The target is a DUF1311 domain-containing protein from Enterobacterales.

Target sequence: MNQDINNSVVMGCVDQASDAAKKDMNIVYQKIYKIIKARGIPDITSKFETARKNWIASRENWWDVQGLIIGSPMYSVCRMDMNISRVNELNDLLEQIQN

Starting minibinder: SHAFLVFILSYLLARDRRIEARGSPSATRYSIRFLRALLGIGPGDDDDSDDDDANARELSRLLAALARAIRRFAAQ

All the structures and binding outcomes described here come from computation, and none has been measured.

The first variant combines S26L and L39D, and is predicted to be deleterious. In the binder's second helix, Ser26 hydrogen-bonds to target Asn88, while Leu39 grazes target Ile5. Leucine cannot make that bond, and aspartate brings a charge near a hydrophobic side chain, but the variant cannot be placed reliably enough to check either explanation. The starting design remains the baseline.

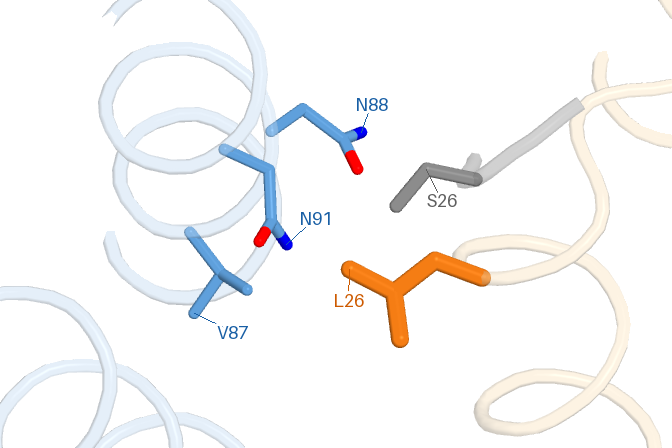
S26L beside target Val87, Asn88 and Asn91, with the old side chain in gray, the new one in orange and target residues in blue. The close-ups each come from a single predicted structure, whose polar contacts are dashed; a bond that most other predictions lack is treated as absent in the text.

L9V with F34R is computed to be strongly unfavorable. Binder Leu9 rests on target Ile5, and binder Phe34 sits against a hydrophobic patch formed by the target's Cys13, Val14 and Met80. No dependable complex emerges after the change. Burying arginine's charge in that patch is the likelier problem, though the pair does not separate the two mutations.

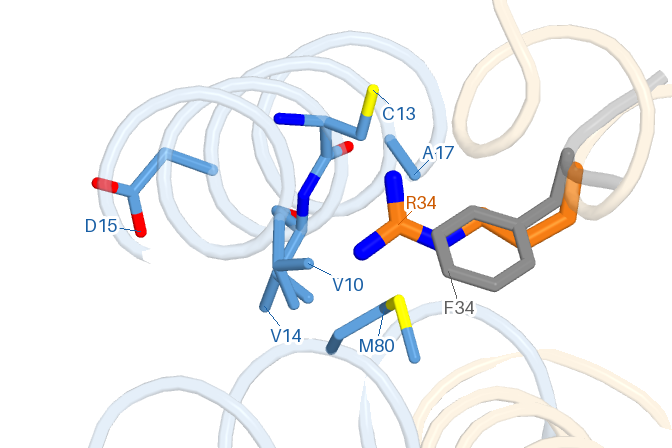
F34R laid onto the baseline pose, near target Cys13, Val14 and Met80.

For L5R with R33Y, the predicted effect is strongly negative. Binder Leu5, in the first helix, lies against target Ile5 and Asn6, whereas binder Arg33 only brushes target Asp24. The binding mode becomes uncertain, perhaps because arginine replaces the leucine's nonpolar packing poorly, or because a positive charge near Asp24 is lost.

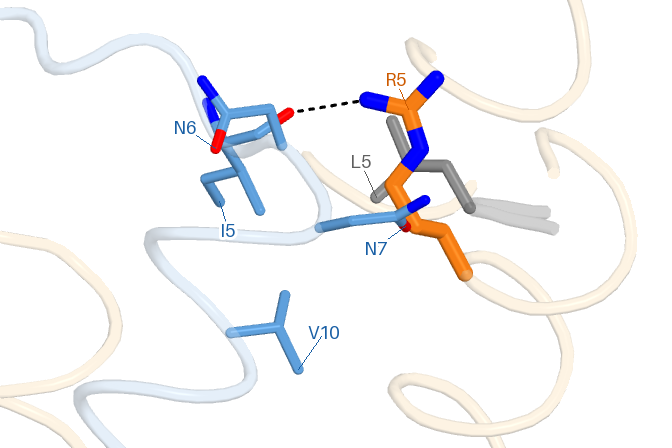
L5R among target Ile5, Asn6, Asn7 and Val10.

Next come S26I and F73I, and the modelled interface improves. Binder Ile26 trades the serine's hydrogen bond for packing against target Asn88 and Asn91, while Ile73, in the binder's third helix, hardly reaches the target Ile5 that phenylalanine contacted. Binder Ile8 and Leu12 also settle onto target Val10 and Val77, respectively. The added packing plausibly outweighs the losses, and both mutations enter the baseline.

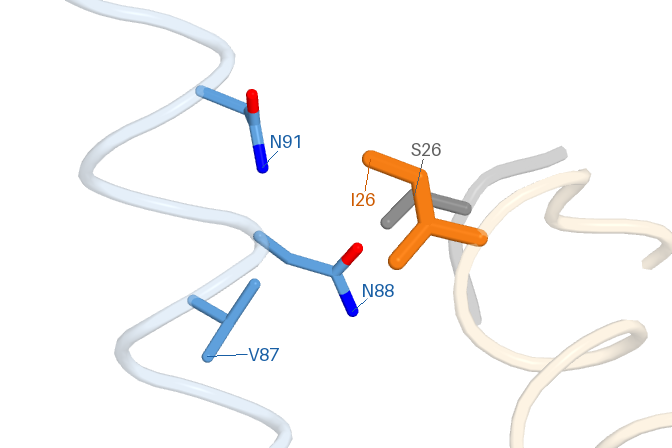
S26I next to target Val87, Asn88 and Asn91.

Y11F with A37R is predicted to be neutral. Binder Tyr11 contacts target Met74 and Val77, and phenylalanine keeps only Met74. Binder Ala37 scarcely reaches target Cys13 and Gln16, whereas arginine lies along Gln16 and hydrogen-bonds to it. Loss and gain may cancel, and the baseline stands.

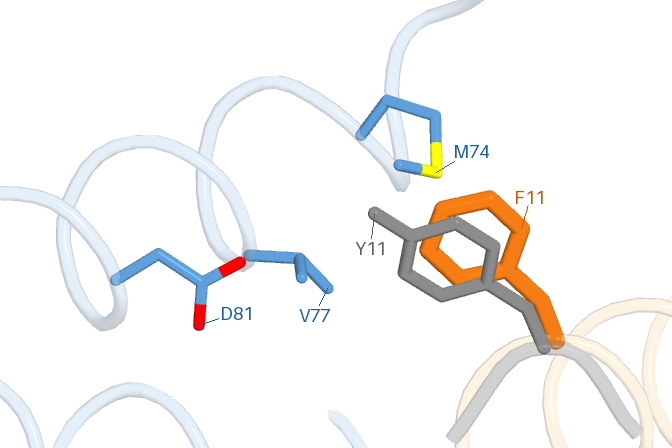
Y11F with target Met74, Val77 and Asp81.

The pair A37Y and L39F is disfavored by the calculation. Locally it looks productive: binder Tyr37 meets target Gln16 and makes a backbone hydrogen bond with Gln3, and binder Phe39 covers target Met1 and Ile5 while bonding main chain to main chain with Asn2. Binder Tyr11 also regains a hydrogen bond to target Asp81. However, binder Ile8 and Leu12 lose target Val10 and Val77, suggesting that the added bulk comes at the first helix's expense.

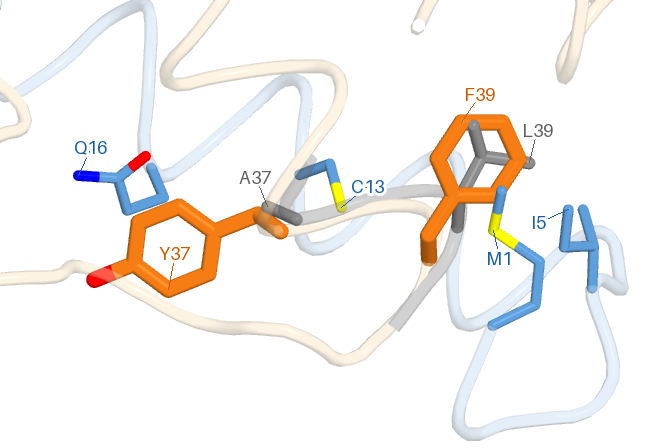
L39F and A37Y near target Met1, Ile5, Cys13 and Gln16.

With L5F and I8V, the modelled interface deteriorates. Binder Phe5 keeps the leucine's contacts with target Ile5, Asn6 and Asn7 and adds Val10, but the shorter binder Val8 exchanges target Val10 and Met74 for Pro73. Binder Phe4, Phe7 and Leu38 lose target Asn7, Met74 and Cys13, respectively, so redistributing bulk seems to disturb the wider fit.

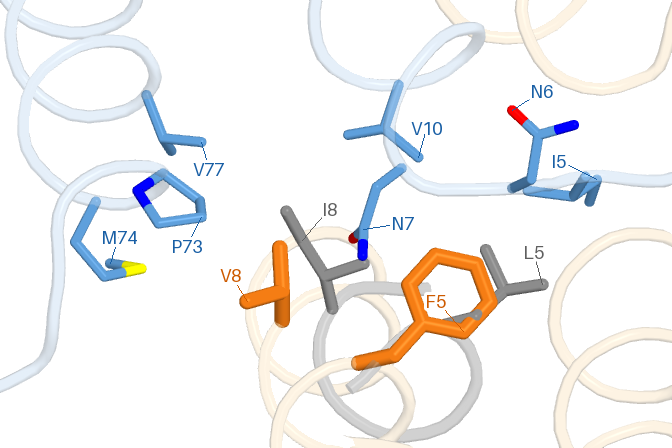
L5F and I8V with target residues including Ile5, Val10, Pro73 and Met74.

L9M with Y30Q is computed to be unfavorable. Binder Tyr30 lays its ring against target Ala21, Ile84 and Val87 and hydrogen-bonds to Asp24, a good match for a nonpolar patch with an acidic edge. Glutamine only skims that surface and lacks the bond. Binder Met9 keeps target Ile5 but loses Val10, so both mutations may contribute.

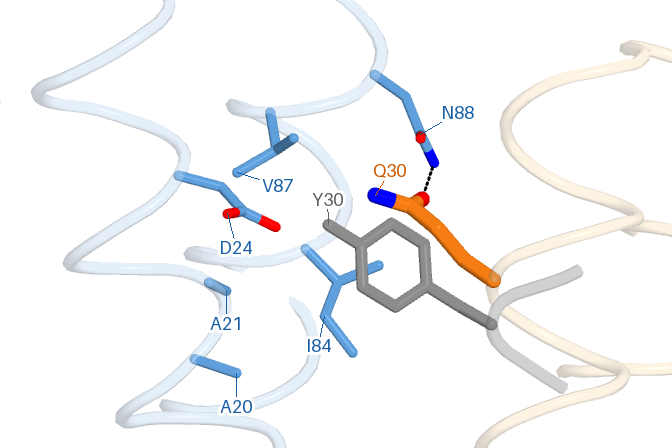
Y30Q near target Ala21, Asp24, Ile84 and Val87.

The variant carrying F4I and L12M is predicted to be strongly deleterious. Binder Ile4 retains target Pro73 but loses the phenylalanine's contact with Asn7, and binder Met12 touches target Val77 as leucine did. These modest changes hardly explain so large an effect. Losses elsewhere may matter, since binder Ile8, Arg15 and Ile26 stop packing against target Val10, Asp81 and Asn88, respectively.

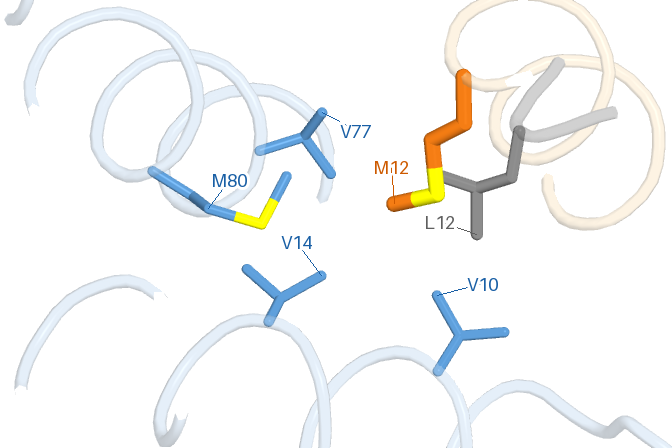
L12M amid target Val10, Val14, Val77 and Met80.

For L12F with I26V, the predicted effect is negative. Binder Phe12 extends beyond target Val77 to Val14 and Met80, but binder Val26 keeps only target Asn88 and gives up Asn91. Binder Leu5 also loses target Asn7. The ring's extra reach apparently fails to compensate.

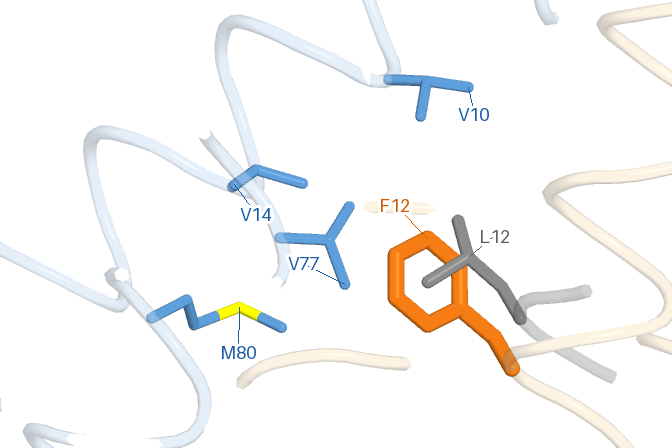
L12F with target Val10, Val14, Val77 and Met80.

S24N together with A37N is favored by the calculation. Binder loop residue 24 remains at the fringe of target Asn88. The clearer change is at binder Asn37, which packs against target Cys13, hydrogen-bonds to Gln16 and makes a backbone hydrogen bond with Gln3, where alanine hardly made contact. A compact amide seems to suit this partly polar edge. Although the first helix's aromatic residues lose some packing, both mutations are carried forward.

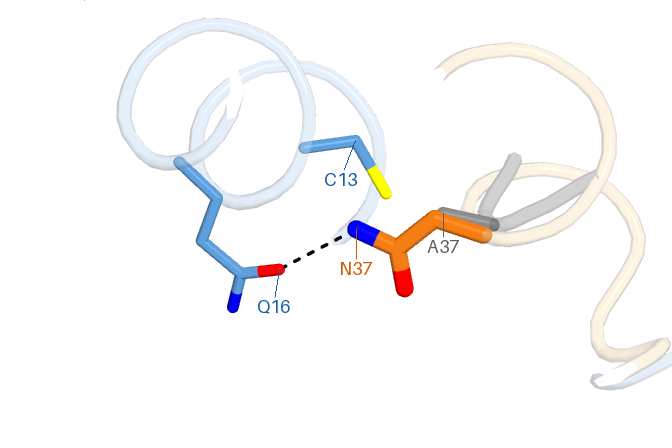
A37N beside target Cys13 and Gln16.

L9V with A27K is predicted to be beneficial. The direct contacts do not explain why: binder Val9 draws back from target Ile5 and Val10, and binder Lys27 merely brushes target Ile84, Ser85 and Asn88, where alanine had no steady partner. Binder Ile26 loses Asn88, but binder Phe7 and Ile8 gain target Met74 and Tyr11 regains target Val77, so the first helix may seat better. This becomes the baseline, and its tolerance of valine points to F34R as the earlier liability.

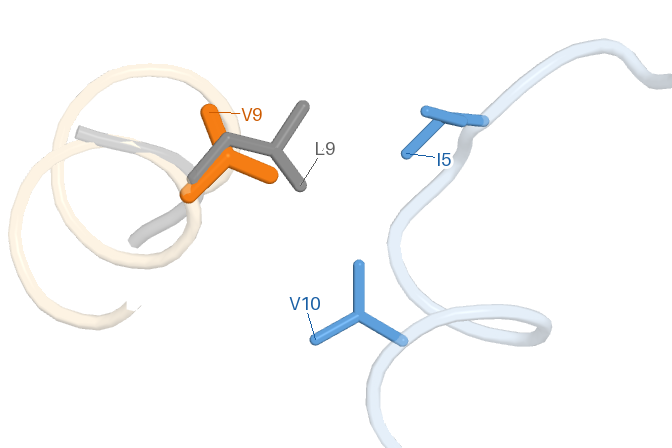
L9V next to target Ile5 and Val10.

R15P with R33K is computed to be highly unfavorable. Binder Arg15 lies against target Met80 and forms a salt bridge with Asp81. Proline removes that charge and probably distorts the helix, whereas binder Lys33 preserves the charge near target Asp24. The variant has no reliable docked structure to confirm this reading.

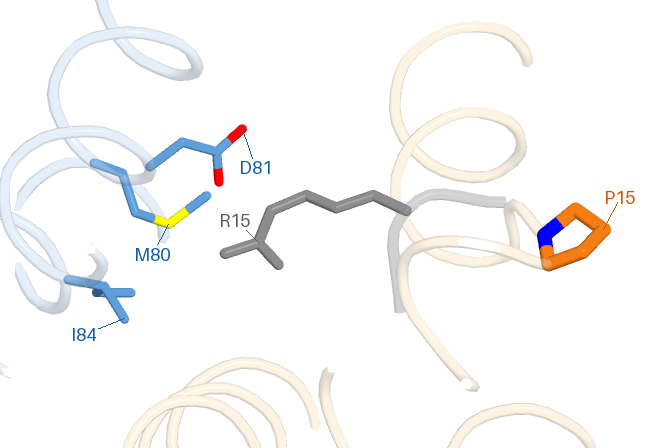
R15P superimposed on the baseline pose, with target Met80, Asp81 and Ile84.

When I26N is paired with R33K, the modelled interface deteriorates sharply. Binder Ile26 had packed against target Asn91, and the variant finds no convincing placement. Asparagine is more polar and less suited to a helix, which could explain this. However, R33K is shared with the previous variant and cannot be assumed harmless.

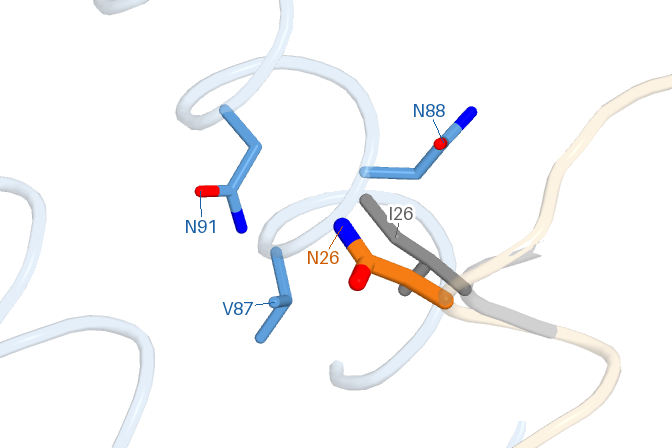
I26N laid onto the baseline pose, near target Val87, Asn88 and Asn91.

The combination of L5K and R15E is strongly disfavored by the calculation. Lysine puts a charge where binder Leu5 meets target Ile5, Asn6 and Asn7, and glutamate would turn the salt bridge with target Asp81 into a repulsion. Either could account for the lack of a well-defined complex.

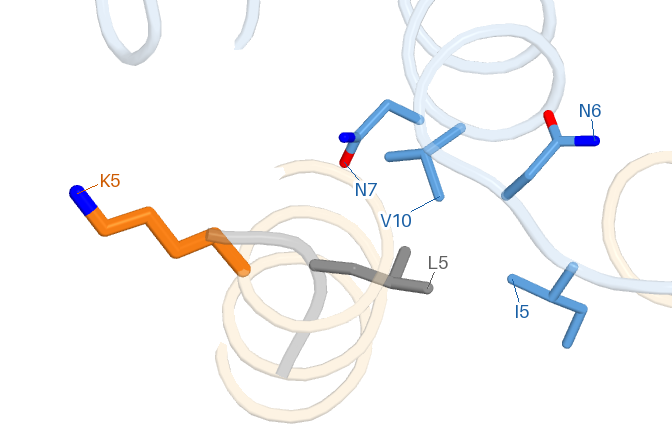
L5K overlaid on the baseline pose, with target Ile5, Asn6, Asn7 and Val10.

For Y30S with L39F, the predicted effect is large and negative. Serine is too short to replace binder Tyr30 across target Ala21, Ile84 and Val87, and probably cannot reach Asp24. Binder Leu39 only skirts the target's N-terminal loop. Losing the tyrosine is the more obvious suspect, but the variant's placement is uncertain, and L39F has appeared in an unfavorable pair before.

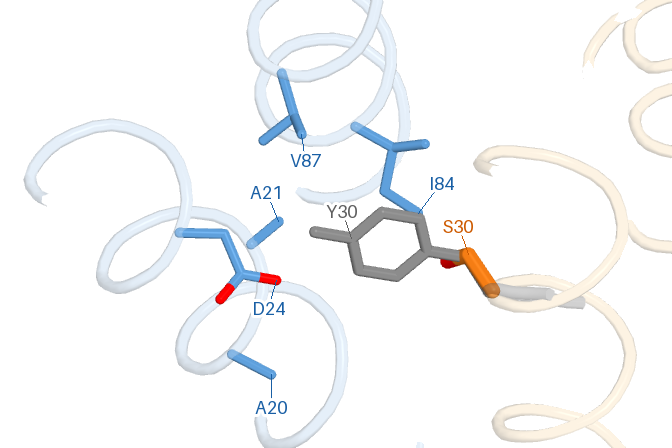
Y30S on the baseline pose, near target Ala21, Asp24, Ile84 and Val87.

G40Q with A69D is predicted to be severely deleterious. Binder Gly40, in a loop, lightly touches target Asn2 and Gln3, as binder Ala69 does target Ile5. Neither replacement holds a steady contact, and the binder shifts: its Phe7 and Ile8 leave target Met74, and its Asn37 loses the backbone bond with target Gln3. The loop may need glycine's flexibility, or aspartate may be poorly tolerated near Ile5.

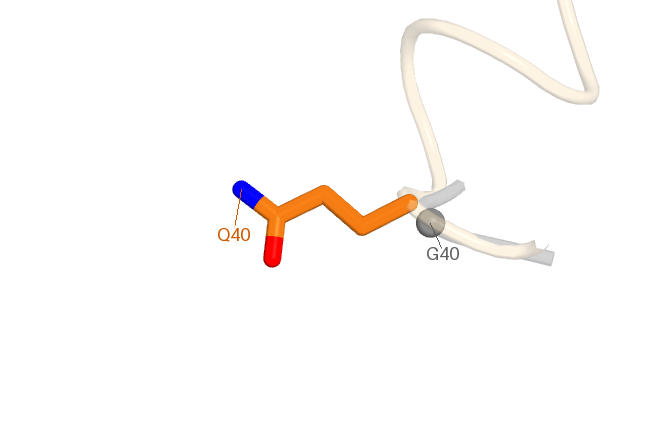
G40Q with the old binder laid onto the new pose and no target residue close enough to be drawn.

N37L with L39K is computed to be unfavorable. Binder Leu37 contacts target Cys13 and Gln16 and keeps the backbone bond with Gln3, but cannot reproduce the asparagine's hydrogen bond to Gln16. Binder Lys39 adds a main-chain bond to Gln3, and Ile26 regains target Asn88. The lost polar contact or the new charge may outweigh these gains, and the baseline is retained.

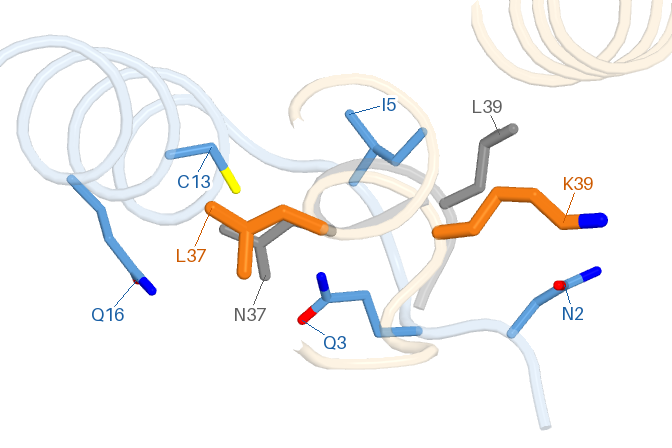
N37L and L39K with target Asn2, Gln3, Ile5, Cys13 and Gln16.

The best design overall carries L9V, S24N, S26I, A27K, A37N and F73I. The calculation strongly favors it over the start and models its interface with confidence. In that complex, binder Asn24 hydrogen-bonds to target Asn88, and binder Ile73 rests against target Ile5.

Final sequence: SHAFLVFIVSYLLARDRRIEARGNPIKTRYSIRFLRNLLGIGPGDDDDSDDDDANARELSRLLAALARAIRRIAAQ

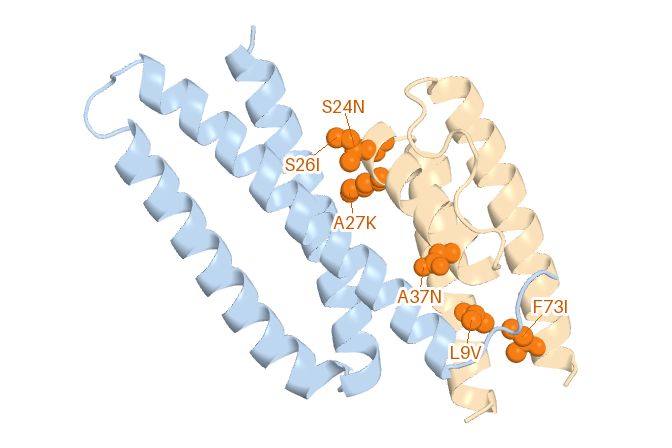
The final complex, with the target in pale blue, the binder in pale orange and side chains that differ from the start as orange spheres.

Against this target, the predictions favor a closely fitted hydrophobic face on the binder's first two helices, edged with polar contacts. On the first helix, Phe4, Phe7, Ile8 and Tyr11 cover target Pro73, Met74 and Val77, Leu5 meets target Ile5, and Arg15 supplies a positive partner for target Asp81. On the second, Tyr30 provides both a ring for the target's Ile84 patch and a hydroxyl for its Asp24, while Phe34 and Leu38 cover the nonpolar surface around target Cys13. At the margins, the favored binder has isoleucine at 26, asparagine at 24 and 37, and small residues at 40 and 69, though paired mutations leave each individual preference an inference.

The predictions argue against adding charge at binder positions 5 and 34, shortening Tyr30, or replacing Arg15 with proline or an acid. Extra bulk also deserves caution, since new local contacts often come with lost packing along the first helix.